# Mutating a minibinder against a plasmid pRiA4b ORF-3 family protein

Our target is a plasmid pRiA4b ORF-3 family protein from Pseudomonadota.

Target sequence: MTKTRRATPKIVELYIEVQDIKPLIWRRLLVPLTITLPKLHDILQITLGWTNSHLHSFTFGERSFSMPYDEFFEELEMEDERRKTLGAVLGRDLGEFSYLYDFGDSWLCRIRVTPRPDADPDWSYPLCVGGARAVPPEDVGGAMGYERFLEVIRDPQHEEHDEMLAWVGGTFDPEGFDLNVVNRVMRFGQA

Starting binder: MREEEIERMIRAIDAILDDLRFLLRRARRSGDRERFSQLKRAKRKAGIIFMVLMVKLRRIRRR

Folding the sequences together gives this model.
């Protein structure tokens, strides 16, 4: 049996910005370039705070990738992501890509890539190193739906106020982000 | 298919998505798990149709 030598994976920082929402919802992640696109999707869901209950896609330049969900996959002009790594699809010249979550609500994230040769090789990756604000609730209706949602929950006199709060579990803090919680979830999800 | 017709179809599917989002919110609120699941599947299909139409529009605009 031939032994394969393994190089230490190169680490990049991903700066993730959820588009069309103000103030900006953002995250900073350190990931190895060897991460697969399906694993990257799982990590993005954890760090953003969504529940992985919708379809997604990645777009690198003119190439788009997703899971082959059903008979319409070929009409989407997308490649199967299952055996693609971040490093392979970025290539030499791409410093950014996009991530689309929920084709109906259209949560588009711009993701900028920065090499981190200074990353500590003894740490566990992926690692979240910063962020701000909570992502909109699942199925809220895209950016416009989120704007309406915030308007409703901030007005105790609104006829839907109590129902909307119950829908999200009693409270919702648009400023909520807990780096330590995110990293704990990522550590156990990797195990 | 003409660009104008695709744009009209995108607006129609977008309106359907709005209706589905509203119905999903109500089904979750009422605790009707079967109706919520049915509506979520419908929204997923409508989202795919939306994306297919966007691909077709992109092709026409690149000509």
């Amino acid at each position: 049996m031939t032994k394969t030598r393994r190089a230490t994976p190169k680490i990049v920082e991903l700066y993730i910005e959820v588009q069309d929402i103000k103030p900006l919802i953002w995250r900073r992640l350190l990931v190895p370039l060897t991460i697969t696109l399906p694993k990257l999707h799982d990590i993005l869901q954890i760090t953003l705070g969504w529940t992985n209950s919708h379809l997604h896609s990645f777009t690198f330049g003119e190439r788009s990738f997703s899971m082959p969900y059903d008979e319409f996959f070929e009409e989407l002009e997308m490649e199967d992501e299952r055996r693609k790594t971040l490093g392979a699809v970025l290539g030499r010249d791409l410093g950014e890509f996009s991530y689309l979550y929920d084709f109906g609500d259209s949560w588009l994230c711009r993701i900028r890539v920065t090499p981190r040769p200074d990353a500590d090789p003894d740490w566990s990756y992926p690692l979240c190193v910063g962020g701000a604000r909570a992502v909109p609730p699942e199925d809220v209706g895209g950016a416009m739906g989120y704007e309406r949602f915030l308007e409703v929950i901030r007005d105790p006199q609104h006829e839907e106020h109590d129902e909307m709060l119950a829908w999200v579990g009693g409270t919702f803090d648009p400023e909520g982000f807990d780096l330590n919680v995110v990293n704990r979830v990522m550590r156990f999800g990797q195990a | 298919m003409r660009e104008e017709e695709i744009e009209r179809m995108i607006r129609a599917i977008d309106a359907i998505l709005d209706d589905l989002r509203f119905l999903l919110r109500r089904a979750r609120r009422s605790g009707d798990r079967e109706r919520f699941s049915q509506l979520k599947r419908a929204k997923r299909k409508a989202g795919i149709i939306f994306m297919v139409l966007m691909v077709k529009l992109r092709r026409i605009r690149r000509r």

Every structure and binding effect we discuss comes from prediction, not from measurement.

## p.Phe50Tyr + p.Val55Gln

The pair p.Phe50Tyr + p.Val55Gln improves predicted binding over the starting design. Both sit in the binder's second helix. Val55 rests against target Glu77, whereas Gln55 lies against target Leu76 and hydrogen-bonds to its backbone. Either ring at position 50 only grazes target Phe103 and Ser106. The new hydrogen bond is a plausible explanation, though we cannot separate the two mutations. This variant becomes the current lead.

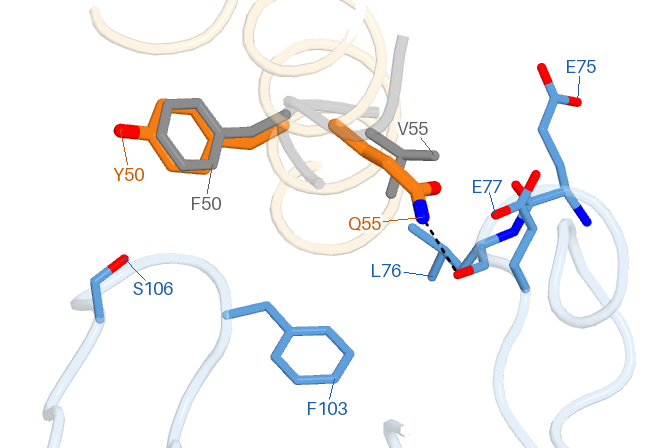
Here are p.Val55Gln and p.Phe50Tyr, old side chains gray and new ones orange, with target Glu75, Leu76, Glu77, Phe103 and Ser106 in blue. Each close-up shows one of several predicted models, with close polar atoms joined by dashes; some don't hold up in repeat predictions, and the text doesn't count them.

## p.Leu17Val + p.Arg59Lys

Within the binding region, p.Leu17Val + p.Arg59Lys strongly disfavors predicted binding. Position 17, in the binder's first helix, still touches target Gly104, and position 59, in the second, keeps its salt bridge to target Glu77. Elsewhere, binder Lys40 loses its hydrogen bond to target His54, and binder Ile48 and Met51 leave target Tyr69 and Leu76. Perhaps the shorter side chains change how the helices settle. We keep the current lead.

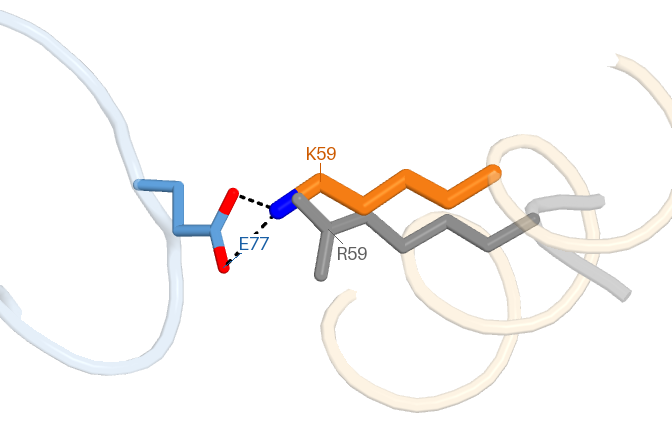
The mutation p.Arg59Lys appears beside target Glu77.

## p.Lys45Ala + p.Arg59Lys

Now take the binder carrying p.Lys45Ala + p.Arg59Lys, which roughly matches the current lead in predicted binding. In the second helix, Ala45 gives up lysine's glancing contact with target Glu71, while Lys59 again pairs with target Glu77. So lysine can stand in for arginine here, which casts suspicion on Val17 in the previous round. Neither mutation is carried forward.

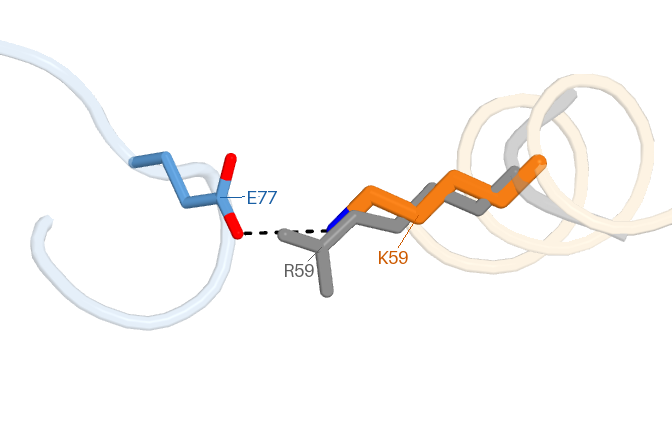
Target Glu77 is drawn with p.Arg59Lys.

## p.Leu24Arg + p.Gln55Arg

The complex with the p.Leu24Arg + p.Gln55Arg variant is predicted to be far weaker than with the current lead. Locally, things look attractive: Arg24 in the first helix forms a salt bridge to target Asp139, which leucine only brushes, and Arg55 hydrogen-bonds to the backbone of target Leu76 and Glu77. But glutamine's packing against target Leu76 disappears, as do contacts with target Trp167, His54 and Tyr69. The long, charged side chains may be hard to accommodate, and we drop both.

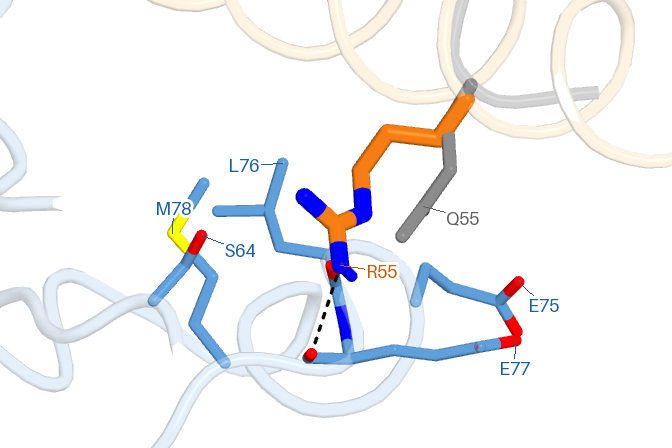
This view shows p.Gln55Arg among target Ser64, Glu75, Leu76, Glu77 and Met78.

## p.Lys45Ala

On its own, p.Lys45Ala is predicted to impair binding. Beyond the faint touch on target Glu71, binder Lys43 loses its packing on target His54, and binder Arg44 its hydrogen bond to the backbone of target Ser53. Since the same mutation is tolerated alongside p.Arg59Lys, the contacts offer no clean explanation. Lys45 stays.

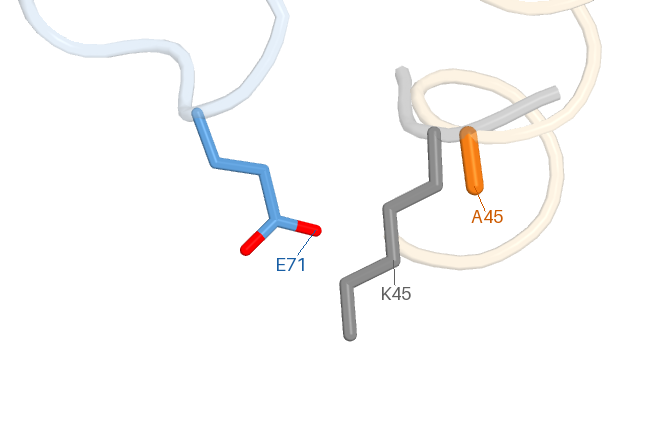
The mutation p.Lys45Ala is shown with target Glu71.

## p.Leu17Val + p.Arg29Val

In the binder's first helix, p.Leu17Val + p.Arg29Val disfavors modelled binding. Val29 keeps arginine's contact with target Trp167 but loses the packing and salt bridge with target Glu163. Val17 still meets target Gly104, yet binder Ile48 and Met51 again lose target Tyr69 and Leu76. That echoes the earlier Val17 variant, although either mutation could contribute. The current lead stands.

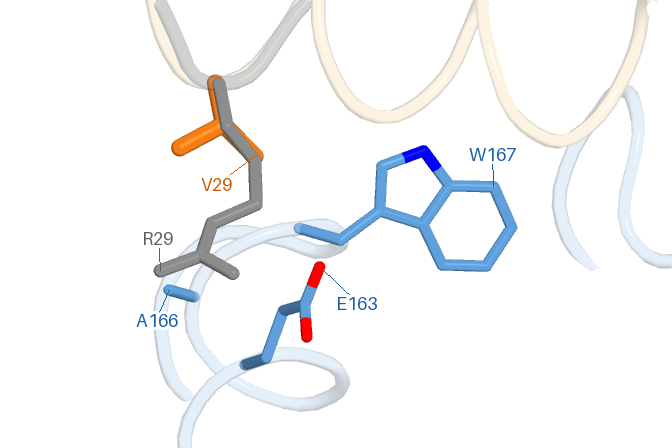
Target Glu163, Ala166 and Trp167 accompany p.Arg29Val.

## p.Arg21Pro + p.Lys40Tyr

Next comes the binder carrying p.Arg21Pro + p.Lys40Tyr, whose computed binding is about level with the current lead. Pro21, in the first helix, trades arginine's bonds to target Gly104 and Asp105 for contact with target Val140. Tyr40, in the second, keeps the hydrogen bond and packing with target His54 but loses lysine's links to target Ser53 and Asp139. New contacts from binder Arg25 and Arg28 to target Met164 and Trp167 may compensate. We adopt neither mutation.

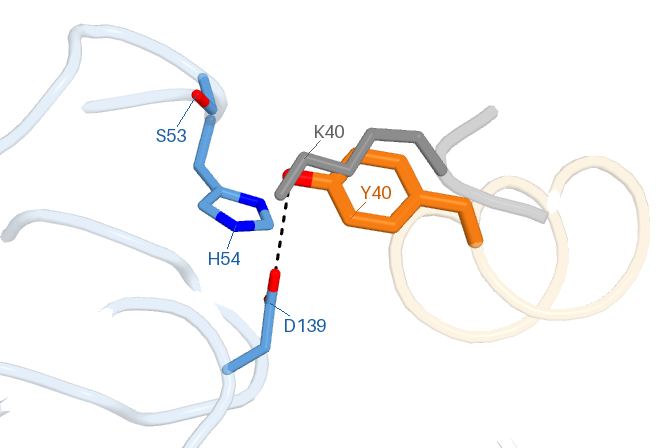
Here p.Lys40Tyr appears with target Ser53, His54 and Asp139.

## p.Lys43Arg + p.Lys45Asn

The p.Lys43Arg + p.Lys45Asn variant is expected to hold the target much less tightly than the current lead. Arg43, in the second helix, preserves lysine's salt bridges to target Asp102, Asp105 and Asp139 and adds a hydrogen bond to target His54. Asn45 skims target Asp70 instead of Glu71. Meanwhile, binder Lys40 loses contacts with target Ser53 and His54, so the broader arginine may crowd its neighbor, though losing Lys45 could also matter. Both lysines remain.

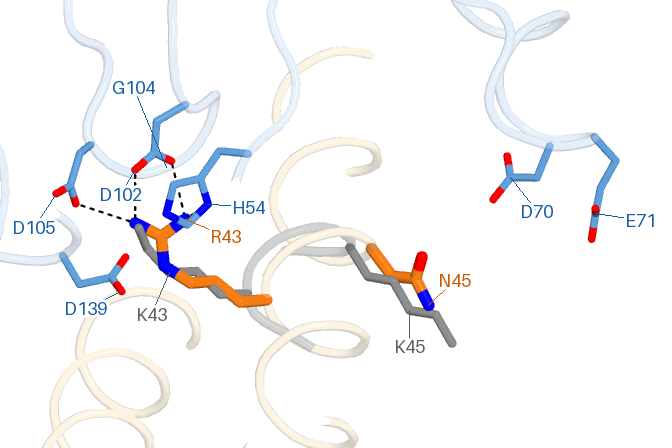
The pair p.Lys43Arg + p.Lys45Asn is drawn with target His54, Asp70, Glu71, Asp102, Asp105 and Asp139.

## p.Ile48Glu + p.Arg59Lys

Together, p.Ile48Glu + p.Arg59Lys severely impair predicted binding. Ile48, in the second helix, nestles against target Leu55, Tyr69 and Phe72. Glutamate loses the tyrosine contact and brings a negative charge near target Asp70. Lys59 retains its salt bridge and has been tolerated before, so the likelier problem is a carboxylate on a hydrophobic patch, next to a like charge. We discard the pair.

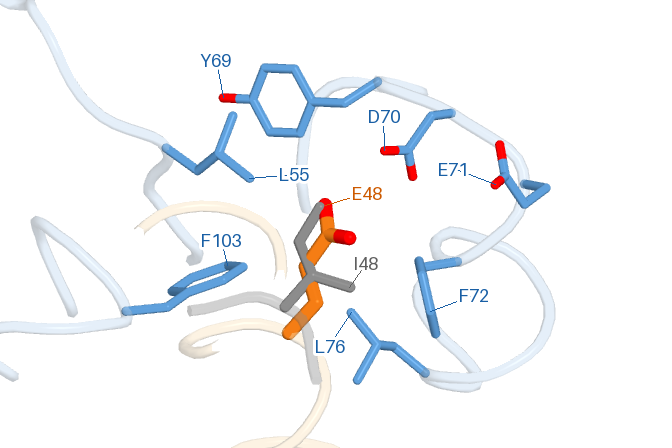
This view shows p.Ile48Glu with target residues including Leu55, Tyr69, Asp70 and Phe72.

## p.Tyr50Leu

At the edge of the binding region, p.Tyr50Leu favors predicted binding. Tyrosine lightly touches target Phe103 and Ser106, and leucine just as lightly touches target Phe103 and Gly104. Binder Arg44 even loses its hydrogen bond to target Ser53, so the contacts do not explain the gain. Leucine's smaller size or its preference for helices might help. Leu50 joins Gln55 in the current lead.

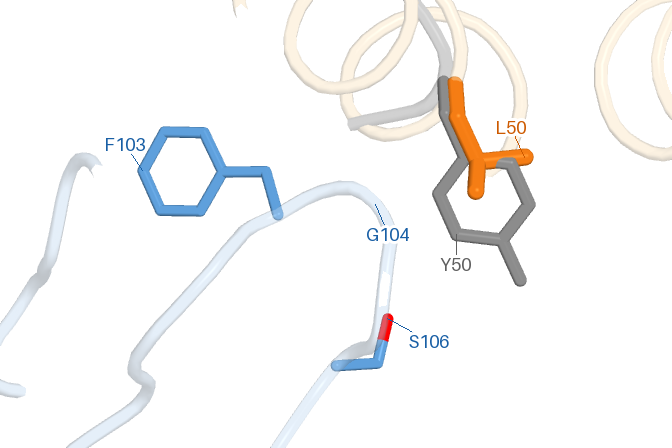
Target Phe103, Gly104 and Ser106 are shown with p.Tyr50Leu.

## p.Leu24Val + p.Lys40His

Consider the binder carrying p.Leu24Val + p.Lys40His, which falls far short of the current lead in modelled binding. Val24 touches target Asp139, as leucine now does. His40 still leans on target His54 but lacks lysine's hydrogen bonds to target Ser53 and His54 and its salt bridge to target Asp139. The tolerated Tyr40 keeps the His54 hydrogen bond, which hints that this bond matters, although Val24 may share the blame. Neither is kept.

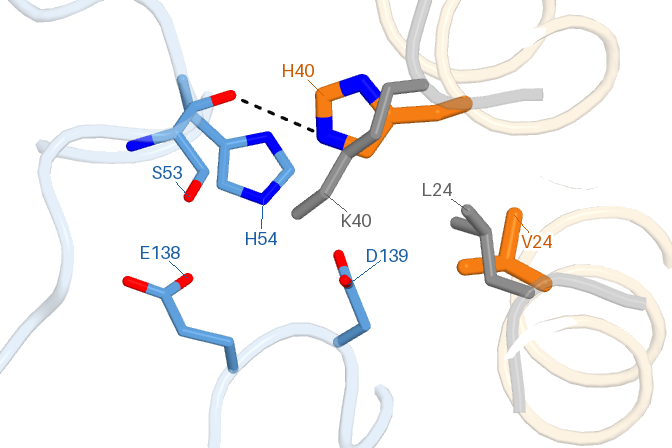
Here are p.Lys40His and p.Leu24Val with target Ser53, His54, Glu138 and Asp139.

## p.Lys56Ala

The complex with the p.Lys56Ala variant is computed to be about as tight as with the current lead. Lys56, in the second helix, forms a salt bridge to target Glu75, while alanine makes no lasting contact. An ion pair can add little when water competes for both charges, and that may be the case here. We stay with Lys56.

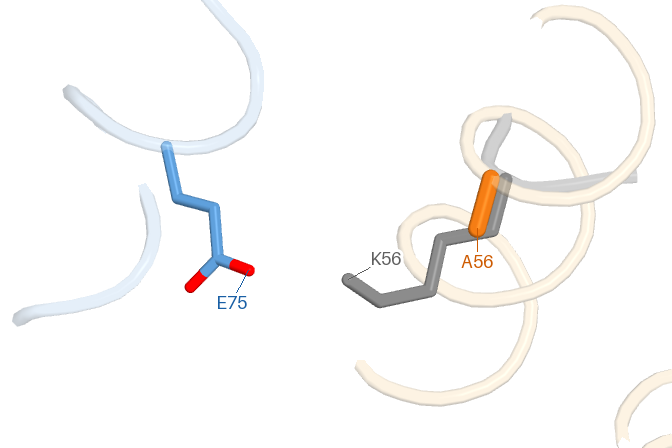
The mutation p.Lys56Ala appears with target Glu75.

## p.Arg21Asn + p.Arg26Lys

The pair p.Arg21Asn + p.Arg26Lys is predicted to improve binding. In the first helix, Asn21 replaces arginine's salt bridge to target Asp105 with a hydrogen bond, stays against target Asp139, and lets go of target Gly104 and Gly141. Binder Arg25 gains a hydrogen bond to the backbone of target Asp139. Neither side chain at position 26 steadily engages the target, so a better fit of the compact amide is a reasonable, unproven reading. Both mutations enter the current lead.

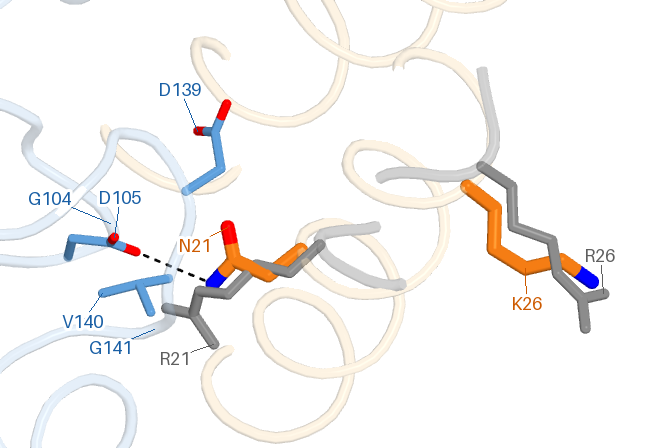
The pair p.Arg21Asn + p.Arg26Lys is shown with target Gly104, Asp105, Asp139, Val140 and Gly141.

## p.Arg29Ile + p.Val52Ile

Within the binding region, p.Arg29Ile + p.Val52Ile has a roughly neutral influence on predicted binding. Ile29 keeps target Trp167 and exchanges target Ala166 for Glu163. In the second helix, position 52 shifts from target Leu76 to Glu75. Binder Lys26 gains a salt bridge to target Glu163 as binder Arg25 loses its new hydrogen bond, so the changes may cancel. The current lead is unchanged.

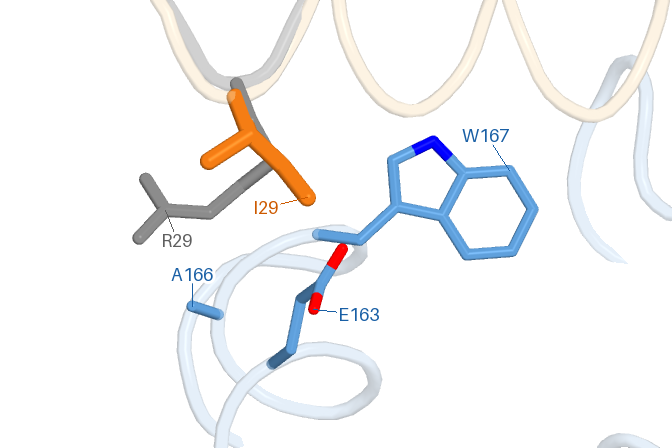
Target Glu163, Ala166 and Trp167 are drawn with p.Arg29Ile.

## p.Lys40Thr + p.Lys43Arg

Now we have the binder carrying p.Lys40Thr + p.Lys43Arg, which greatly underperforms the current lead in computed binding. Threonine seems too short to reach target Ser53, His54 and Asp139, all of which Lys40 engages. Arg43 again keeps the aspartate salt bridges and adds a hydrogen bond to target His54. Losing the Lys40 network is a likely cost, but Arg43 has now appeared in two poor variants. We take neither forward.

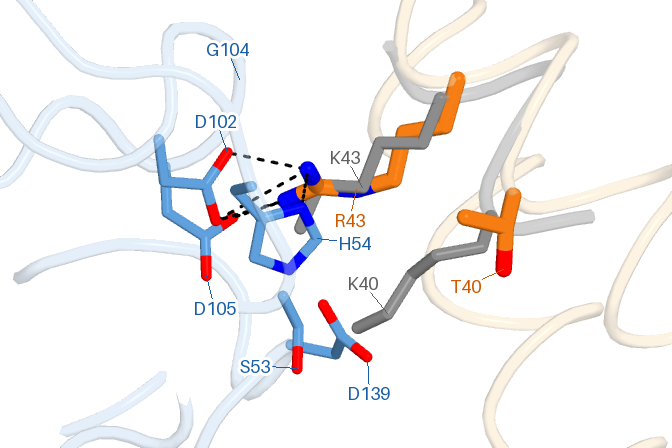
Here are p.Lys43Arg and p.Lys40Thr with target Ser53, His54, Asp102, Asp105 and Asp139.

## p.Leu17Tyr + p.Arg29Tyr

The p.Leu17Tyr + p.Arg29Tyr variant is predicted to bind far less tightly than the current lead. Tyr17 keeps target Gly104 and adds a hydrogen bond to target Asp102, but binder Lys43 loses its salt bridge to target Asp105, and binder Met51 leaves target Leu100. Tyr29 holds target Ala166 and loses Trp167. Either bulky ring could be disturbing the fit, and we set both aside.

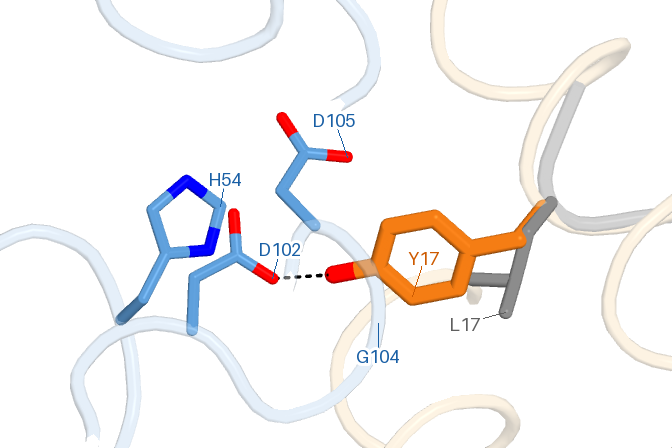
This view shows p.Leu17Tyr with target His54, Asp102, Gly104 and Asp105.

## p.Arg29Val + p.Val52Ile

The pair p.Arg29Val + p.Val52Ile makes little difference to predicted binding. Val29 gives up target Ala166 but stays on Trp167, and position 52 again moves from target Leu76 to Glu75. Valine's acceptability here suggests that Val17 is the more costly partner in their earlier pairing, though the background has since changed. We keep the current lead.

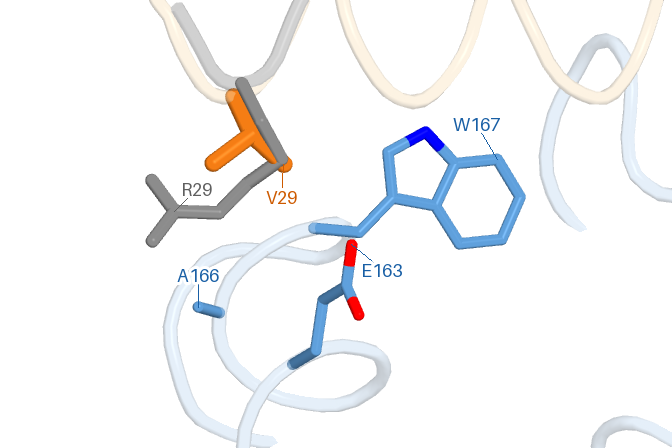
The mutation p.Arg29Val appears with target Glu163, Ala166 and Trp167.

## p.Leu17Thr

Within the binding region, p.Leu17Thr is about neutral for modelled binding. Threonine rests on target Gly104, as leucine does. Because threonine resembles valine in size and branching, shortness alone cannot explain the Val17 results, and the contacts leave that difference unresolved. Leu17 stays.

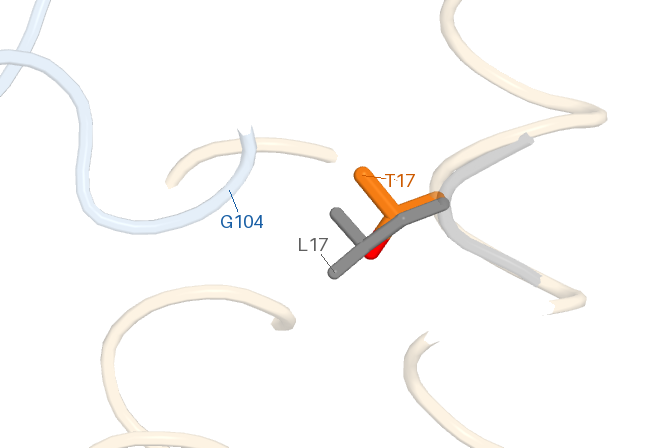
Target Gly104 is shown with p.Leu17Thr.

## The resulting design and what the target wants

The best design carries p.Arg21Asn + p.Arg26Lys + p.Phe50Leu + p.Val55Gln. It is predicted to bind far better than the start, with a confidently modelled interface.

Final binder: MREEEIERMIRAIDAILDDLNFLLRKARRSGDRERFSQLKRAKRKAGIILMVLMQKLRRIRRR

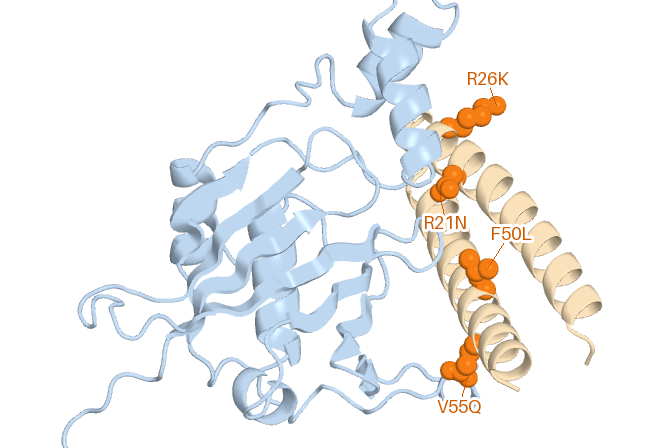
The whole final complex shows the target in pale blue, the binder in pale orange, and side chains that differ from the start as orange spheres.

So what do the predictions favor? First, they favor positive charge facing the target's cluster of Asp102, Asp105 and Asp139. Binder Lys43 bridges that cluster, while binder Lys40 links target Asp139 to Ser53 and His54. Second, they favor hydrophobic side chains along the second helix: binder Ile48 on target Leu55 and Phe72, Met51 on target Leu100 and Phe103, and Val52 on target Leu76, with leucine preferred to tyrosine at position 50. Third, neutral amides appear to suit binder positions 21 and 55, which in the final model hydrogen-bond to target Asp105 and the backbone of target Glu75, although each arrives with a partner mutation.

Binder Arg25, Arg28 and Arg29 cover target Trp167, and there is some latitude at binder positions 29, 52, 56 and 59. The predictions argue against an acid at binder position 48, histidine or threonine at 40, arginine at 24, 43 or 55, and valine or tyrosine at 17, all on the evidence of paired mutations, and against alanine alone at 45. Above all, they favor preserving the existing network of contacts over adding a salt bridge or hydrogen bond at its expense.